# Nanobody design against a Parachlamydiaceae 8-oxo-dGTP diphosphatase

Target sequence: MQQVTRFGVYGVAIRDGKILLITKKPQGCYPSMLDLPGGGIEFGETAEDTLRREFSEEVGMTFQKMHLLDNLSNCMKITHLEKPFLFHHVGQIYQVEEWEVMQHIQPEEIFSWYRLSDLNHDILTPLTRKALHLPAIASAQKC

Starting nanobody, numbered sequentially: QVQLQESGGGLVQPGGSLRLSCAASGTTIRKNILGWYRQAPGKERELVASILFNGKTNYAESVEGRFTISRDNVKNTLYLQMNSLKPEDTAMYYCRDYRSNSWGQGTQVTVSS

Modelled complex:
Amino acid sequence: MQQVTRFGVYGVAIRDGKILLITKKPQGCYPSMLDLPGGGIEFGETAEDTLRREFSEEVGMTFQKMHLLDNLSNCMKITHLEKPFLFHHVGQIYQVEEWEVMQHIQPEEIFSWYRLSDLNHDILTPLTRKALHLPAIASAQKC
Amino acid sequence: QVQLQESGGGLVQPGGSLRLSCAASGTTIRKNILGWYRQAPGKERELVASILFNGKTNYAESVEGRFTISRDNVKNTLYLQMNSLKPEDTAMYYCRDYRSNSWGQGTQVTVSS
């Protein structure tokens, strides 16, 4: 069985008890699941470079501050294009602050603000599900 | 530490063209989201055009098809080519680096017969 490792950077934006999540494409590894905005590190990028690029591309936003919450990983068997493989997903999870929506941009992903208290955790990608249990994010649910 | 300096403004007749430049220092613009804004007297500053990391450009509806944003990573300079200028394009034009949230001091564009 093929083994694949992906190293990515993901951002948590929270406002008024809601978290920003994208909807994964139906043809991908996590079809139609909800995920944090972010993606794989490209050659020569820092984590900041990756996150700023992915936020602008995926959700059409910029931000002024980011800080590392944790490094998370998940390894599981998944099926993509009718082929099973072991997927090792390693992610640096950052909280982003002082974000702003860019005008006149068409974001590449479908996204929304989801109320943390109402989220169905079964539809979250595994790494996102783990991220929602981090102390900093769990505290925001109580506020 | 990031400094942005606009140039290339001036007085032009309707239908004319201008090219604005924004020289950047203290940052490498290749990895930055950059934009041109304008502010006419008595109005709020508005985004005119932006350019993303991957080179994708976005424009306000009022300027689409007439203005072109571009950058030269070697010269570390952002440009705005403005064609078919109209009196309503009269404004102070500012460049912005979104990463540092830095603004230039502006260059005046006046479109008048």

Every structure and binding outcome here comes from computation rather than experiment.

## N101Q

Asn101, in the binder's CDR3, rests against Gln64 on a target strand. With N101Q, the binder ends up with far weaker predicted binding. The model finds no reliable pose. Glutamine keeps the amide but adds a carbon, so the site may have little tolerance for extra length.

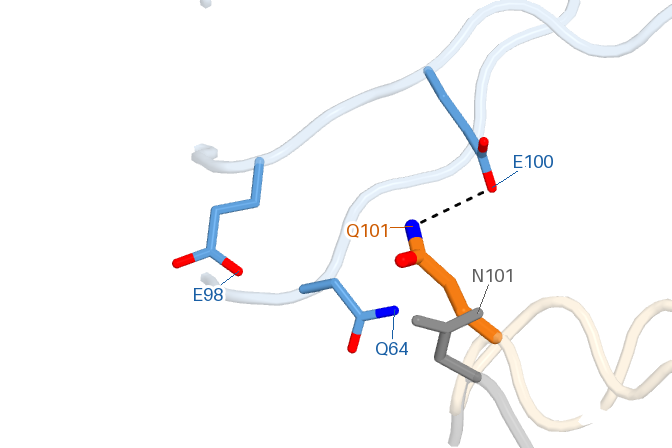
N101Q near target Gln64, Glu98 and Glu100, with the old side chain gray, the new one orange and the target's residues blue. Throughout, dashed lines are the polar contacts of just the one model drawn; a bond that most other predictions lack is treated as absent in the text.

## N58D

Asn58, in CDR2, lies against the target loop residues His104 and Ile105. N58D comes out as a large loss for predicted binding, and the variant's placement is uncertain. Aspartate has nearly the same shape, which suggests that the trouble is its negative charge or the missing amide hydrogen-bond donor.

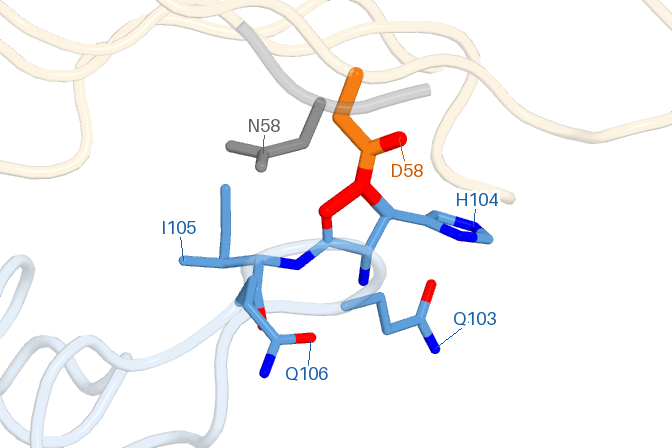
N58D beside target Gln103, His104, Ile105 and Gln106.

## Y59I

The binder is altered at Tyr59, a CDR2 residue that only grazes target His104. Y59I loosens its modelled grip and leaves no dependable pose. So faint a contact does not explain the result, though the tyrosine may support the nanobody's own structure.

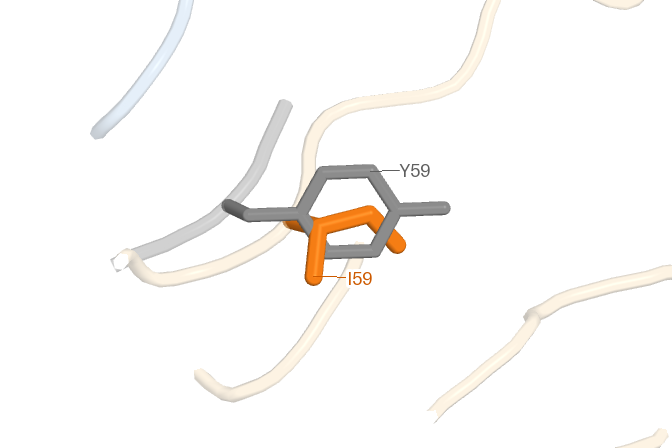
Y59I, with no target residue close enough to be drawn.

## R99Y and S100D

In CDR3, Arg99 forms salt bridges with Glu48 and Asp49 on a target helix and packs against its Glu48 and Arg52, despite the latter's like charge. Binder Ser100 just brushes target Gln64. With R99Y and S100D, the binder is predicted to bind far worse. No convincing complex emerges. Removing a positive charge and adding a negative one probably suits this acidic patch poorly, but the variant cannot separate the two effects.

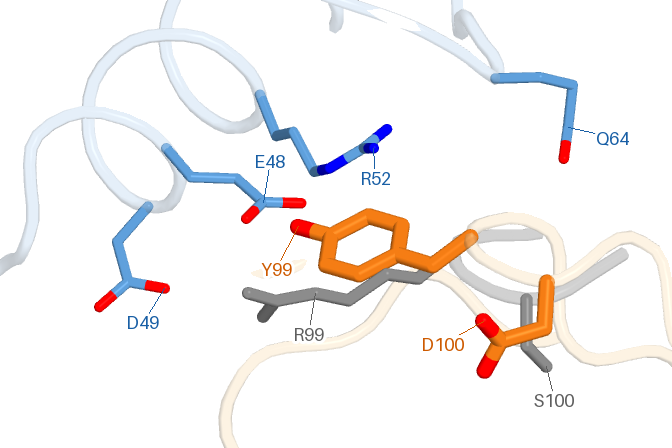
R99Y and S100D with target Glu48, Asp49, Arg52 and Gln64.

## I33L and K56V

Ile33, in CDR1, packs against target Ser56 and Met102, while Lys56, in CDR2, hydrogen-bonds to the backbone of target Gln106. Together, I33L and K56V amount to a large predicted loss, with no trustworthy pose. Valine's side chain cannot make that hydrogen bond, and leucine branches differently from isoleucine. Either could be responsible, and the starting design remains the parent sequence.

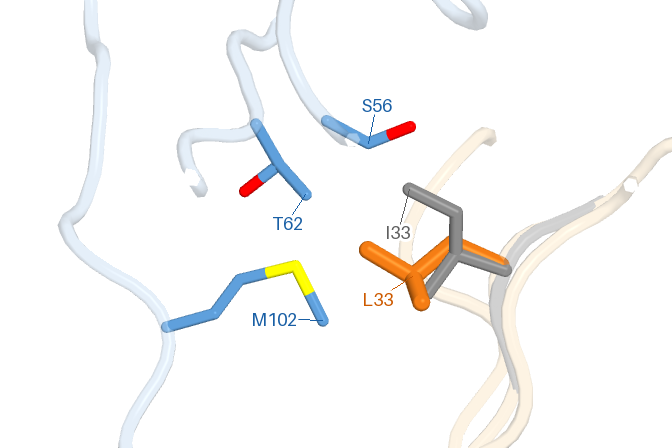
I33L laid onto the earlier design's pose, near target Ser56, Thr62 and Met102.

## F53P

The binder changes at Phe53, a CDR2 residue lying on the target's helical Arg52 and Arg53. F53P tightens its predicted grip, and the edit enters the parent sequence. Pro53 touches only Arg53 of that pair, while binder Ile33 gains a contact with target Thr62. A compact, rigid residue may steady CDR2 and let its neighbours settle closer to the target.

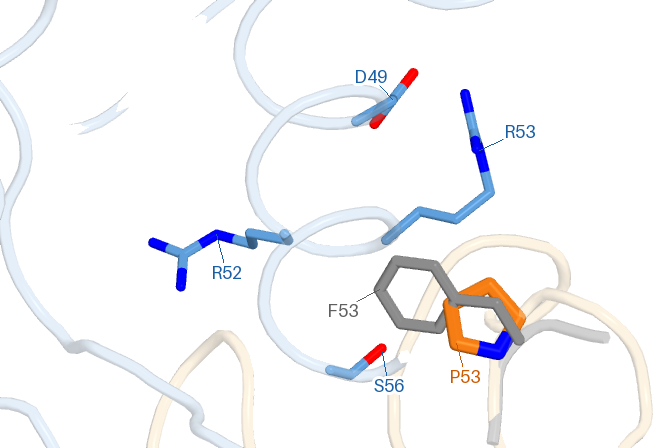
F53P beside target Asp49, Arg52, Arg53 and Ser56.

## Y98W

Tyr98, in CDR3, packs against target Thr62 and Met102 and makes a backbone hydrogen bond with target Gln64. As for Y98W, the binder ends up with much poorer computed binding. Trp98 keeps those contacts and even adds a hydrogen bond to target Glu100. However, binder Ile33 loses target Ser56 and Thr62, and binder Leu52 loses target Met102. The larger ring seems to hold the surrounding residues off the surface, costing more than the new bond repays.

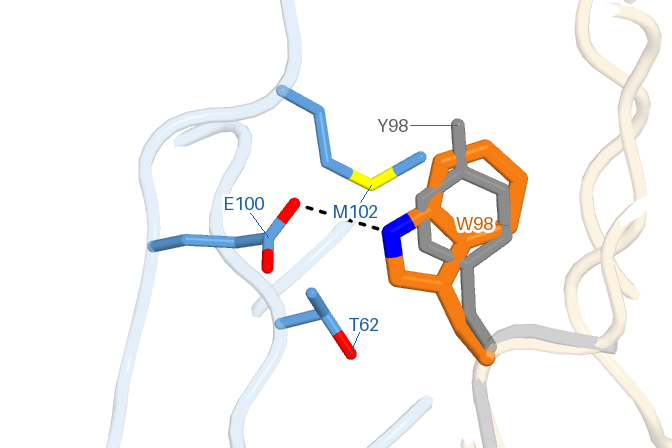
Y98W with target Thr62, Glu100 and Met102.

## R99Y

This variant replaces only binder Arg99, the salt-bridge partner of target Glu48 and Asp49. R99Y is a severe loss for predicted binding, and the model cannot place the binder with confidence. The edit is therefore damaging even without S100D, most likely because neutral tyrosine cannot pair with the two carboxylates.

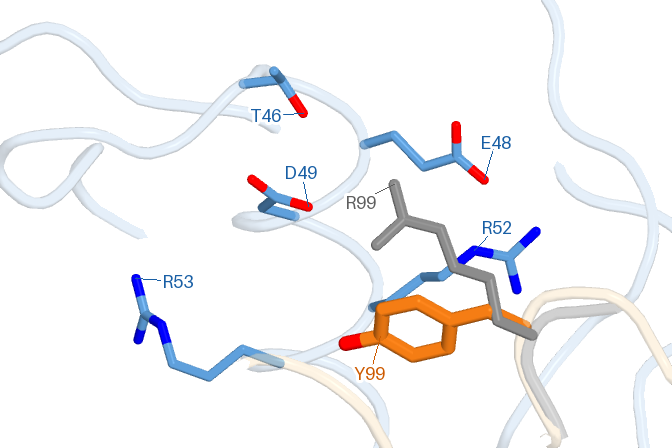
R99Y near target Thr46, Glu48, Asp49, Arg52 and Arg53.

## N58D

The binder, now carrying Pro53, is altered at Asn58, which still rests on target His104 and Ile105. N58D greatly loosens its modelled hold, again without a reliable pose. The same result in two backgrounds suggests that a carboxylate is poorly accommodated against this partly nonpolar loop.

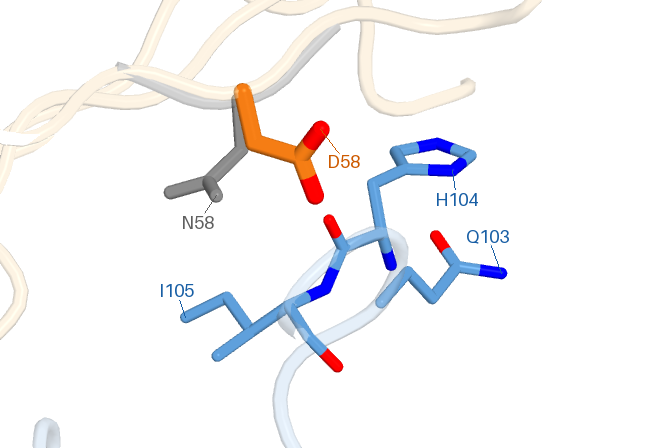
N58D laid onto the earlier design's pose, beside target Gln103, His104 and Ile105.

## Y98R

Binder Tyr98 sets its ring against target Thr62 and Met102, with a backbone hydrogen bond to target Gln64. With Y98R, the binder is expected to bind far less well. Its position on the target becomes uncertain. Flexible, charged arginine is probably a poor substitute for a flat ring here. Taken with the tryptophan result, this points to a site selective for both size and shape.

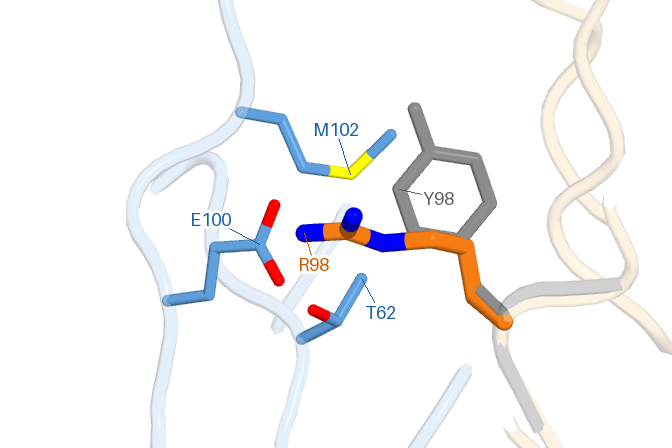
Y98R laid onto the earlier design's pose, with target Thr62, Glu100 and Met102.

## K56R

In the current parent sequence, binder Lys56 makes only marginal contact with target Gln106. K56R proves a non-event for predicted binding and is not carried forward. Arg56 hydrogen-bonds to that glutamine's backbone, as lysine did in the starting design. Either long, basic side chain appears adequate.

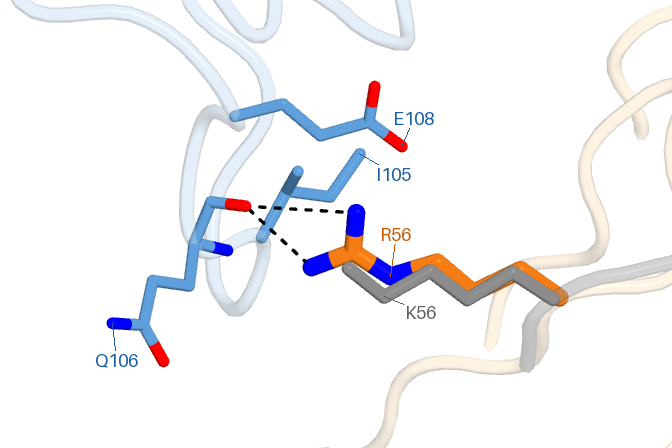
K56R near target Ile105, Gln106 and Glu108.

## I33V

The binder is edited at Ile33, which now touches target Ser56, Thr62 and Met102. I33V firms up its predicted grip and joins F53P in the parent sequence. Val33 keeps the Thr62 and Met102 contacts but gives up Ser56, so added contact does not account for the gain. Valine retains isoleucine's beta branch with one carbon fewer, which may ease a snug fit.

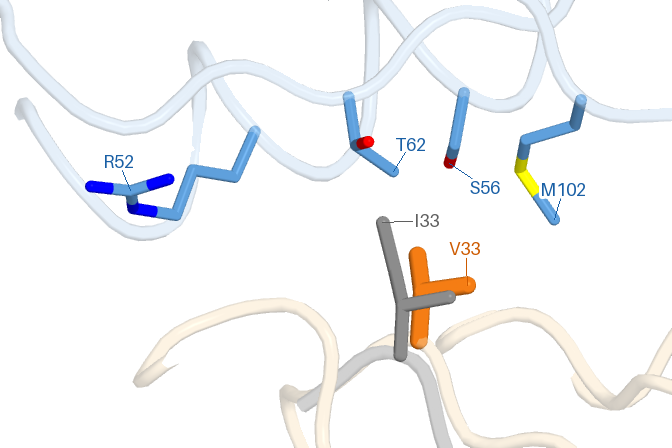
I33V among target Arg52, Ser56, Thr62 and Met102.

## K31V

Lys31, in CDR1, packs against target Asp49, forms a salt bridge with it and hydrogen-bonds to the backbone of target Gly44. With K31V, the binder ends up much weaker in the prediction. Val31 still touches Asp49 but makes neither polar interaction, and the framework residue Leu47 loses its backbone hydrogen bond to target His104. The lysine's charged tip probably helps anchor the whole binder.

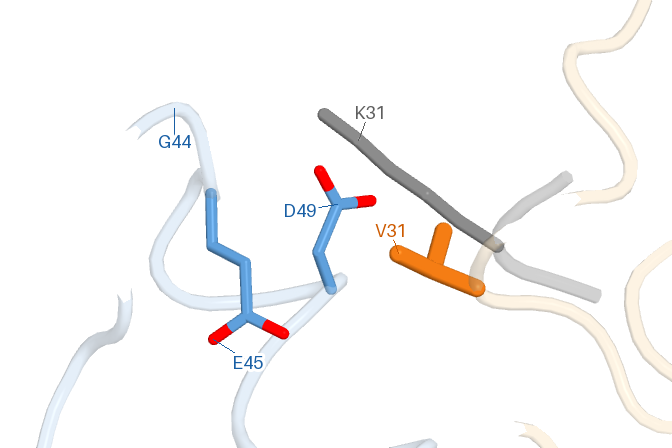
K31V beside target Gly44, Glu45 and Asp49.

## R96Y and R99P

Both positions lie in CDR3, where Arg96 forms a salt bridge with Glu100 on a target strand and Arg99 pairs with target Glu48 and Asp49. R96Y with R99P is a heavy loss for computed binding, leaving no credible pose. Neither replacement can form a salt bridge, and proline may also distort the loop. Since losing Arg99 alone is already costly, the variant says little about Arg96.

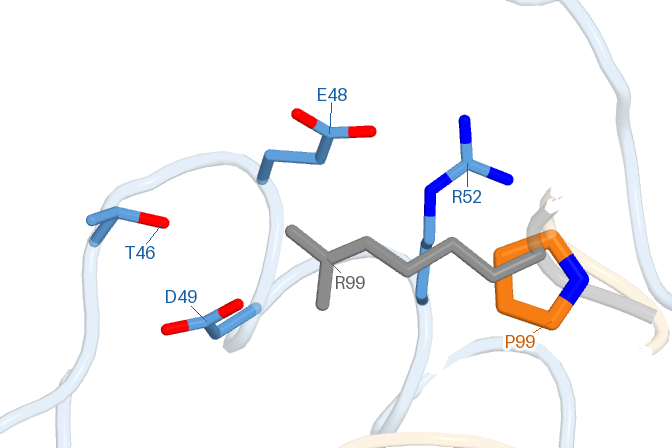
R99P laid onto the earlier design's pose, near target Thr46, Glu48, Asp49 and Arg52.

## K31R and N54R

The binder is altered at Lys31, which engages target Gly44 and Asp49, and at Asn54 in CDR2, which touches and hydrogen-bonds to target Glu57. K31R and N54R together tighten its predicted grip, and both are kept. Arg31 preserves the lysine's interactions and adds packing and a salt bridge with target Glu45. Arg54 forms salt bridges with target Glu42 and Glu57, while lying against the like-charged target Arg53. Long, positive side chains plausibly suit this cluster of acids, although neither edit can be credited individually.

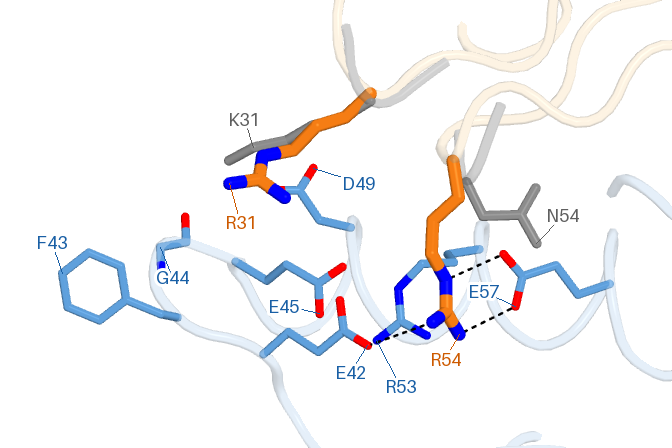
K31R and N54R with target Glu42, Gly44, Glu45, Asp49, Arg53 and Glu57.

## The final design

The best design carries K31R, I33V, F53P and N54R. It is predicted to bind far better than the starting nanobody, and its interface is modelled with confidence.

Final sequence: QVQLQESGGGLVQPGGSLRLSCAASGTTIRRNVLGWYRQAPGKERELVASILPRGKTNYAESVEGRFTISRDNVKNTLYLQMNSLKPEDTAMYYCRDYRSNSWGQGTQVTVSS

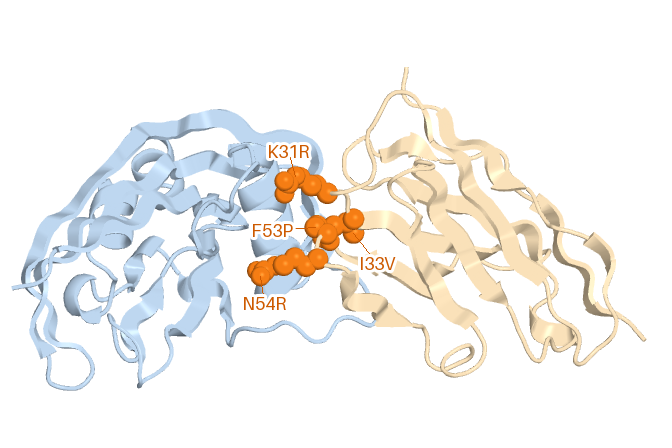
The final complex, with the target pale blue, the binder pale orange and the side chains that differ from the start shown as orange spheres.

## What this target wants from a binder

The predictions favor positive side chains facing the target's acids. Binder Arg99 pairs with target Glu48 and Asp49, and binder Arg31 with target Glu45 and Asp49. Single neutral replacements at binder positions 31 and 99 are both very costly. Arg54 and Arg96 add further salt bridges, though their separate contributions are untested.

Around target Thr62 and Met102, the predictions favor close fit over bulk, with tyrosine at binder position 98 and valine at 33. Nearby, proline at binder position 53 does better than phenylalanine against the target helix.

The target loop from Gln103 to Gln106 is held by binder Leu47, Leu52, Asn58, Ala60 and a basic residue at 56, where lysine and arginine fare alike. The predictions argue against aspartate at binder position 58, isoleucine at 59, tryptophan or arginine at 98, and glutamine at 101.